# An antibody Fv against a Paracoccus enoyl-CoA hydratase

The surface this antibody covers on enoyl-CoA hydratase from Paracoccus includes a short helix, the acidic loop leading into it, and neighbouring proline-containing loops. The heavy chain lies mainly along the helix and the light chain across the loops. All complexes described here are models, and the binding outcomes are predicted from them rather than measured.

Target, possibly one domain of the protein: MNRTRAGLMIAVLILAACRFPTDPDHTAQSVEGGTLKVGALTPLETTDRTAVERIAAAFDADLRIIENDPHRLFAMLEEGSVQIVAGNIPEDTPFKSSVALTDPIGDLRLSGETKQRVLAVKQGENAFLIRVNRALARSAHE

Starting antibody: VH: QVQLVQSGAEVKKPGASVKVSCKASGYTFTDYSTSWVRQAPGQGLEWMGVIVAGRTPKYAQKLQGRVTMTTDTSTSTAYMELRSLRSDDTAVYYCARNEGLKMIVWGQGTTVTVSS VL: DIQMTQSPSSLSASVGDRVTITCRASEDVYNLLSWYQQKPGKAPKLLIYAANYLGTGVPSRFSGSGSGTDFTLTISSLQPEDFATYYCQQLVYLYTFGQGTKLEIK

A model of the two together, with the target as the first chain:
């Protein structure tokens, strides 16, 4: 009785976990133990570089940085050729409607104002975004 | 060696169309977007649009409806077609490869003259 | 479209002068801004990218500064080969150029 109910509850929990909305592109799976490709809008400053290095380490992945223009990089993000776009992105970025933004990774000074610095990932890759934010959160306790 | 080689000069009547080619060599064409930029005599640079293979181009709003940019990946060639030509479309037309926030490699330019 | 306005439209200067050219965007372009030099009959040449990074092979007398909407190109000591037209370009959306600044010898 209890073993059968415990087995059912474990199976239900496993099924519920497996029924989390699956990322359409399976980005987290593809990066795990492989390559994390980061599109750079600008040469990466220390804060951006440290963030993407930490994410790559969390996925046990080799880091590859690819510089390109915004048109090409967001096309690459949409097609999965890069998983992250970085490079002095403020949280109020003009690309906000086209991407999902990470939690802040630090400050960004623009026009004498201080803004929150973020990274961009493909919309709908929510499991990937959660893991990315977890990797970034470890630096928040420094 | 990275190069962009454009098609030759064109003389057109108002109302006609022109299609300029830009052949890339020395790099993987599909890895980079290509911008088209024109310059009328004595005037500044005007950005016309950007294309990368397999993606919908983006055009300057002024040119929407008159311009079409395409690519042929088998020949590593970008094309820009401008329709319904007017005399104020007389310009040198350039292609340039975007590399991050830089356009270092430019085609030699194609002079298009629109005259009645 | 994002409008890019350069100031001045033209200026005259002597060899050895410090020259400052400004570029103002109609909306925030962050640091996604590049500067080009163009001589008559030639394609533009990159000088500065990402607001303040020097292009490869560009002399160190050229420098860029600014972010957001206000940007500056500085030539610290003008040389004879620097007489040209200068353009800023934003690369946030639809990559518009400024109208140009013509630098002439005095």

Antibody residues carry H: or L: and are numbered sequentially along each chain; target residues have no prefix. Each trial is compared with the parent sequence, the best design up to that point.

## CDR-H3 and the loop from L41 to P43

Trial 1 changes G to Y at position H:100, L to N at H:101 and D to N at L:28. H:G100 skims E67 to D69, H:L101 grazes L41, T42 and P70, and L:D28 forms a salt bridge with K115. Predicted affinity is essentially unchanged, and the parent stays. The tyrosine packs against T42, P43 and E67, and H:N101 hydrogen-bonds to the L41 backbone, but losing the salt bridge may offset these additions.

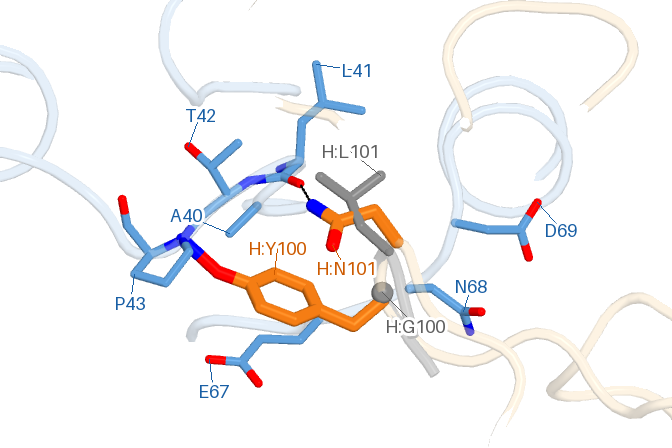
H:G100Y and H:L101N near L41, T42, P43 and E67, with old side chains gray, new ones orange and target residues blue. Here and below, any dashes link polar atoms that lie close in one sampled model; the text follows the consensus of the predictions, so the two can differ.

Trial 2 tries V to T at H:52, which rests against R72, with G to H at H:100 and L to I at H:101, both loosely engaged. The result is a large predicted loss. The variant has no reliable pose, so contacts cannot identify the cause.

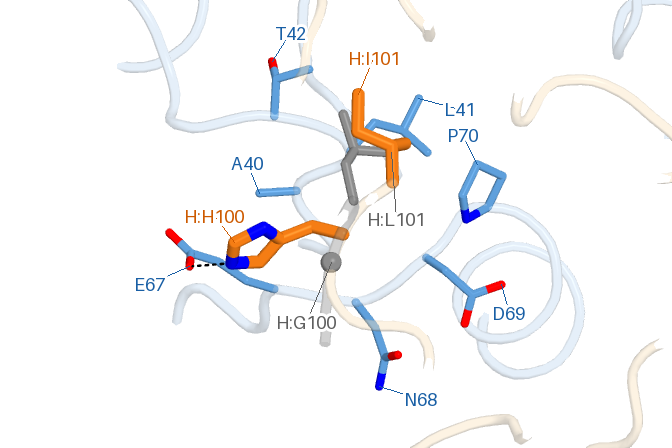
H:G100H and H:L101I beside L41, T42 and E67 to P70.

Trial 3 combines K to Q at H:58, L to K at H:101 and Y to W at L:53. H:K58 brushes H71, H:L101 lies near L41, and L:Y53 packs against P43. It ranks far worse, and its placement is uncertain. A new charge or a larger ring beside this uncharged loop may be hard to accommodate.

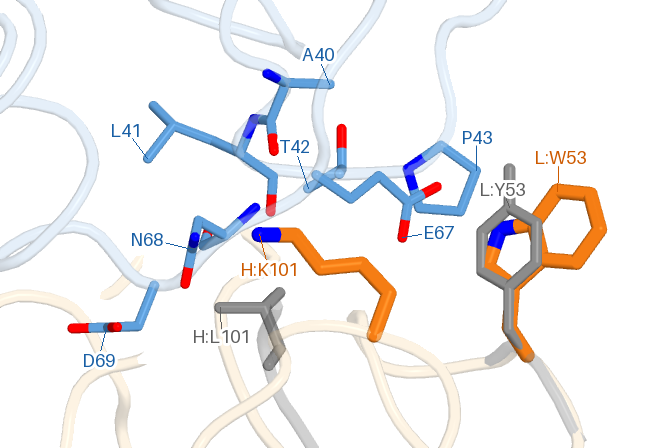
H:L101K and L:Y53W near L41 to P43, overlaid on the parent's pose.

## D69 and the helix that follows it

Trial 4 substitutes D to T at H:31, S to H at H:33 and Y to W at L:30. The H:D31 backbone hydrogen-bonds to N68 and R72, and H:S33 bonds to D69. L:Y30 covers P90, P94 and L110 and bonds to the D92 backbone. Predicted affinity decreases sharply. No dependable pose emerges; crowding by either larger ring is possible.

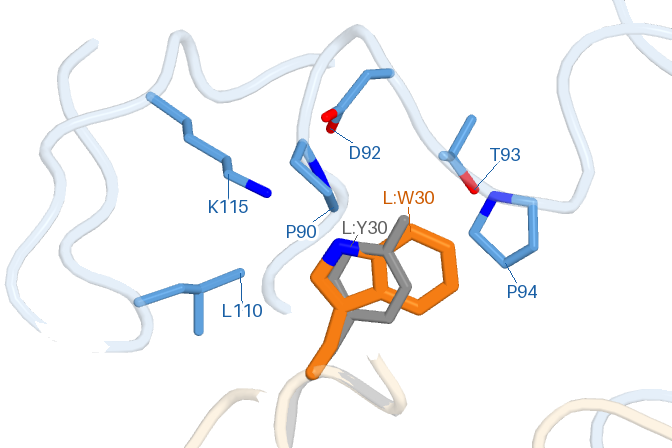
L:Y30W near P90, D92, P94 and L110, overlaid on the parent's pose.

Trial 5 changes only T to Q at H:56, on the fringe of H71. It ranks level with the parent and is not kept. Glutamine remains just as peripheral, suggesting this position contributes little, although L:V92 loses its contact with F95.

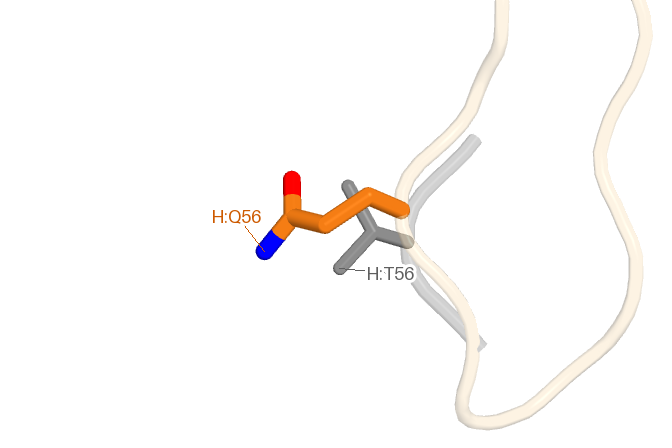
H:T56Q, with no target residue near enough to draw.

Trial 6 makes D to N at H:31, V to I at H:52 and Y to K at L:95. The first two contact R72, while L:Y95 packs on D69 and P70 and hydrogen-bonds to D69 and the H71 backbone. The modelled interaction gets much weaker, with no trustworthy pose. Lysine could complement the charge of D69, but probably cannot replace a ring that both packs and bonds.

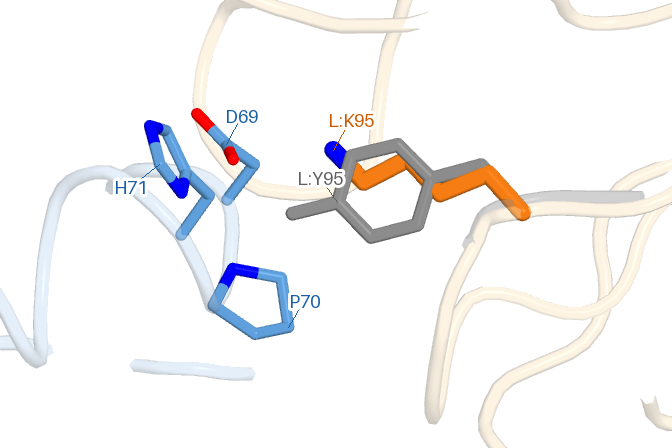
L:Y95K beside D69, P70 and H71, overlaid on the parent's pose.

Trial 7 again uses D to N at H:31, beside N68 and R72, adding R to Y at H:55 and N to R at H:98. H:R55 touches A75 and pairs with E78, and H:N98 lies against D69. The set is predicted to destabilize the complex greatly. The pose is unresolved, but arginine may be too large for the space beside D69.

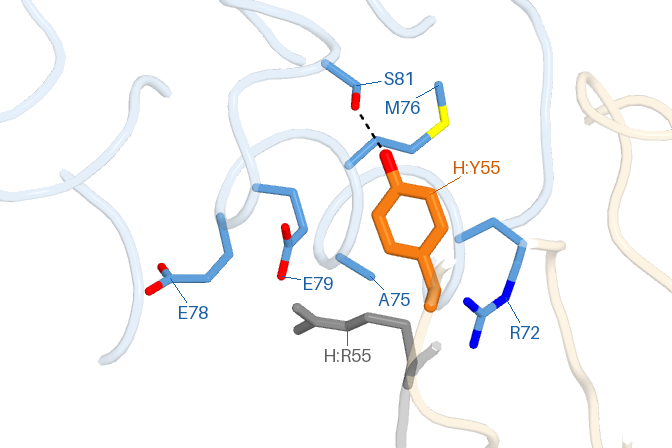
H:R55Y near A75, E78 and E79.

Trial 8 brings together D to Y at H:31, V to L at L:92 and Y to K at L:95. These residues meet N68 and R72, P94 and F95, and D69 to H71, respectively. A large predicted loss follows, again without a credible pose. Every variant replacing H:D31 has ranked far worse, perhaps because its charge suits nearby R72, though it never changes alone.

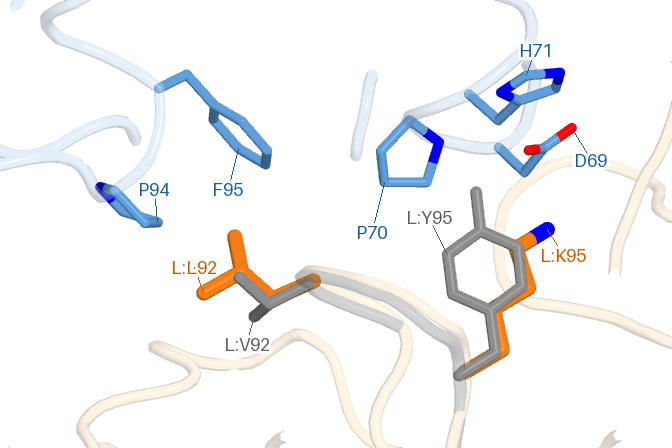
L:Y95K and L:V92L near D69 to H71, P94 and F95, overlaid on the parent's pose.

## The proline patch and the flanks of the helix

Trial 9 makes one substitution, Y to L at L:30, whose ring spans P90, P94 and L110 and whose hydroxyl reaches the D92 backbone. Predicted affinity increases greatly, and this becomes the parent sequence. Leucine keeps only the packing on P90 and P94. The shorter reach does not itself explain the gain; a compact aliphatic group may sit better against the prolines.

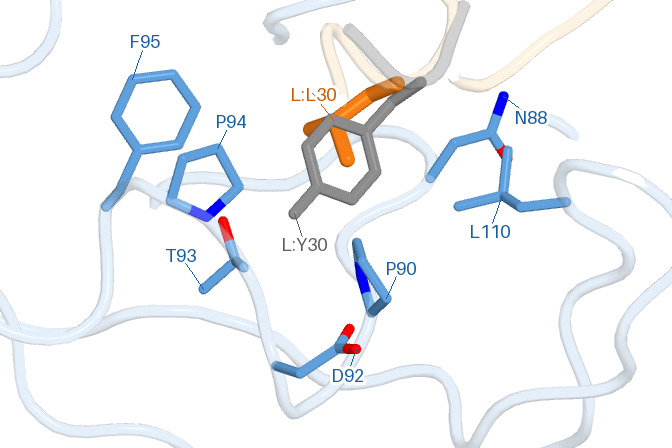
L:Y30L beside P90, D92, P94 and L110.

Trial 10 changes R to H at H:55, L to A at H:101 and L to F at L:91. In this parent, H:R55 packs on A75 without the E78 salt bridge, while the two leucines make only glancing contact near P70. The modelled interaction gets stronger, and all three are carried forward. Histidine packs against A75 and E79 and hydrogen-bonds to E79, whereas the other two remain marginal. That makes histidine a plausible contributor, though it is not tested alone.

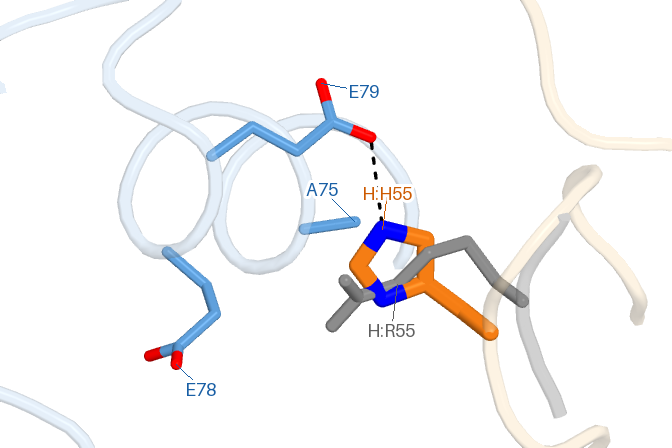
H:R55H beside A75, E78 and E79.

Trial 11 tries T to Q at H:30, S to K at H:33 and L to V at L:30. The old residues supply a backbone hydrogen bond to R72, a hydrogen bond to D69, and packing on the prolines. It ranks far worse and cannot be placed reliably. As in trial 4, a bulky replacement for H:S33 may crowd D69, and valine may also fall short of the prolines.

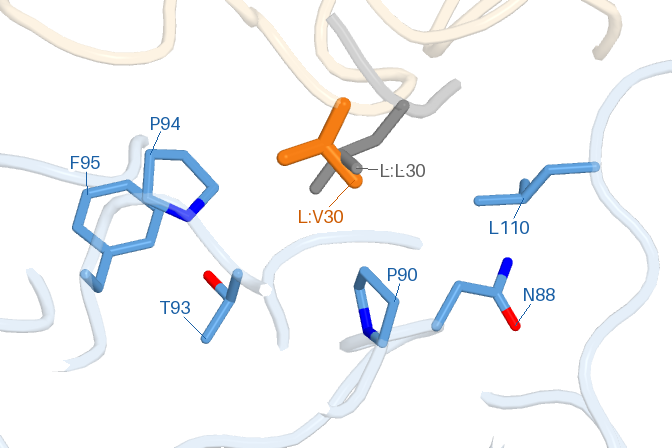
L:L30V near P90, P94 and F95.

Trial 12 substitutes D to Q at H:31, Y to S at H:32 and F to H at L:91. H:D31 bonds to N68 and R72, H:Y32 brushes both, and L:F91 skims D69 and P70. Predicted affinity decreases steeply. With no settled pose, the cause is unclear, though the result fits the pattern at H:31.

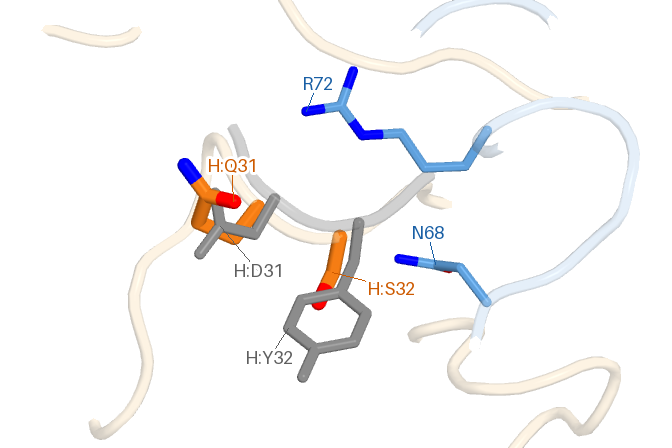
H:D31Q and H:Y32S beside N68 and R72.

## The surface between L41 and N68, and the light-chain contacts

Trial 13 changes V to I at H:52, G to I at H:100 and Y to D at L:93. H:V52 packs against H71 and R72, H:G100 lies loosely by L41 and E67 to D69, and L:Y93 has no lasting target contact. This is a predicted gain, and the variant becomes the parent. H:I100 now packs across L41, T42, P43, E67 and N68, while the other positions' contacts are unchanged. Filling the space left by glycine may help, but the credit belongs to the set.

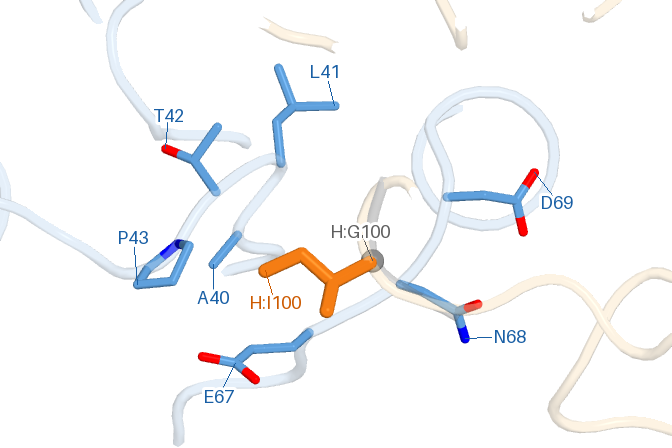
H:G100I among L41, T42, P43, E67 and N68.

Trial 14 makes E to D at H:99, I to S at H:100 and L to G at L:94. H:E99 shares a main-chain hydrogen bond with D69, H:I100 provides the packing just described, and L:L94 has no steady contact. Predicted affinity holds about level, so the parent stays. The main-chain bond and the packing of H:K58 on H71 disappear, while serine hydrogen-bonds to E67. That bond may compensate, suggesting that bulk at H:100 is not essential.

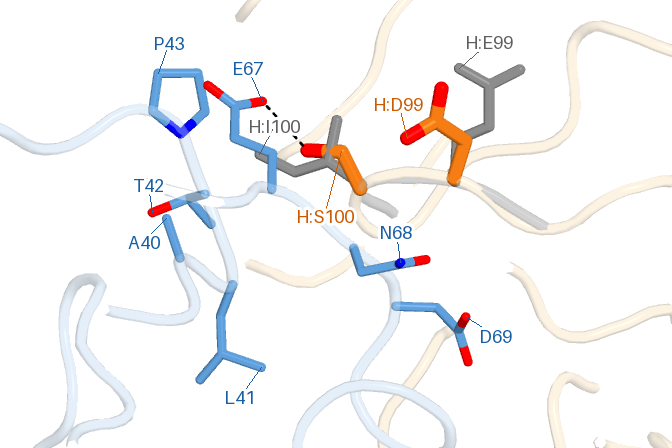
H:I100S and H:E99D near E67, N68 and D69.

Trial 15 returns L to Y at L:30, where leucine rests on P90 and P94. The variant ranks worse and is dropped. Tyrosine regains L110, and L:N31 and L:T69 pick up contacts with T42 and S111. However, L:L32 leaves F95, L:A50 leaves T42, and L:S67 loses a bond to S111. The larger ring seems to shift the light chain into a less favorable fit.

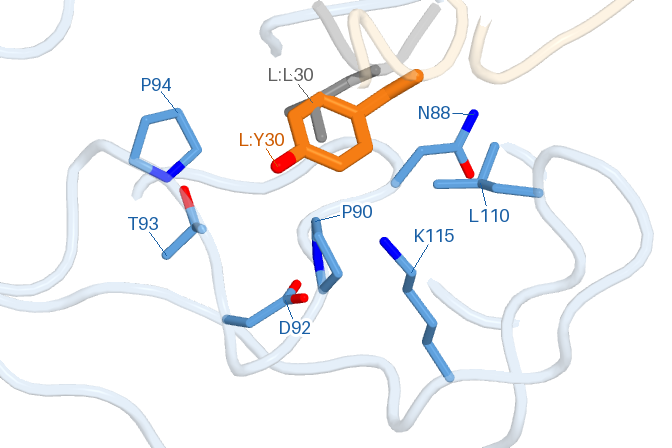
L:L30Y beside P90, P94 and L110.

Trial 16 combines E to D at H:99, I to P at H:100 and V to L at L:92. The parent residues bond to D69, pack from L41 across to N68, and cover P94 and F95, respectively. The modelled interaction gets far weaker. The main-chain bond to D69 is lost, proline reaches only E67 and N68, and L:L92 keeps its predecessor's partners. Contacts from H:D31 to R72, H:H55 to E79 and L:L30 to P94 also fall away. Since H:D99 is tolerated in trial 14, a proline-constrained loop or the larger L:L92 is the likelier cause.

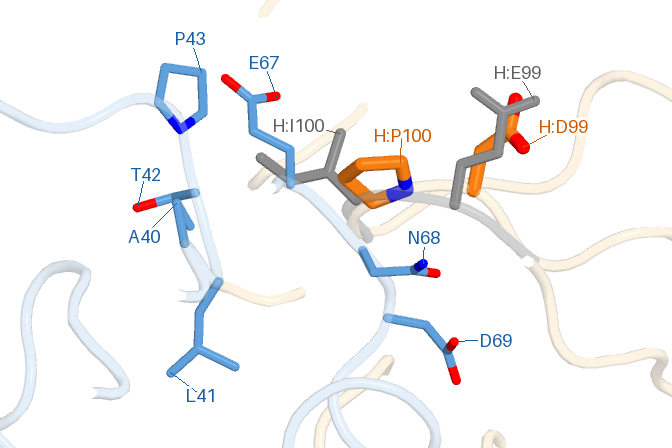
H:I100P and H:E99D near L41 to P43 and E67 to D69.

## What this surface wants from a binder

The best design comes from trial 13. It carries H:I52, H:H55, H:I100, H:A101, L:L30, L:F91 and L:D93, and ranks far better than the start, with a confidently predicted interface.

Final antibody: VH: QVQLVQSGAEVKKPGASVKVSCKASGYTFTDYSTSWVRQAPGQGLEWMGVIIAGHTPKYAQKLQGRVTMTTDTSTSTAYMELRSLRSDDTAVYYCARNEIAKMIVWGQGTTVTVSS VL: DIQMTQSPSSLSASVGDRVTITCRASEDVLNLLSWYQQKPGKAPKLLIYAANYLGTGVPSRFSGSGSGTDFTLTISSLQPEDFATYYCQQFVDLYTFGQGTKLEIK

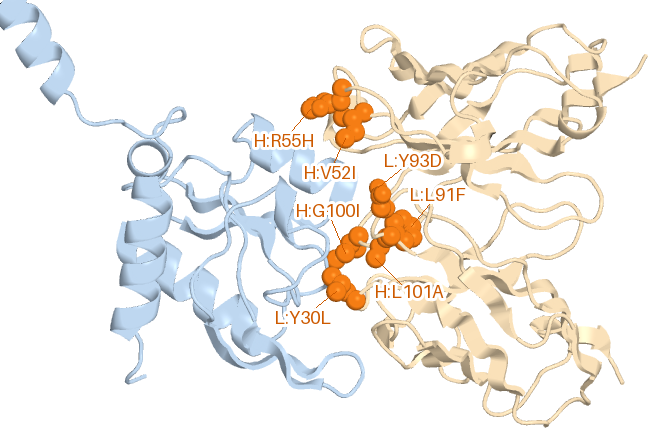
The final complex, with the target pale blue, the binder pale orange and side chains that differ from the start as orange spheres.

The predictions most clearly favor leucine over tyrosine at L:30, against P90 and P94, a preference isolated in both directions. L:L32 and L:V92 complete this nonpolar patch around P94 and F95.

Around D69 and the helix, they favor keeping H:D31, small polar residues at H:33 and H:98, and tyrosine at L:95. They also favor aliphatic packing at H:52 and histidine at H:55, facing E79. At H:100, isoleucine packs broadly, though a serine bonding to E67 appears workable. All these preferences come from combined substitutions. At the edges, the final model retains L:D28 paired with K115, L:S67 bonded to S111, and L:Y49 and L:Y53 on P43.

The predictions argue against replacing H:D31, placing long basic side chains beside D69, or putting proline at H:100, though none is tested alone. Reaching more target residues does not by itself bring a predicted gain.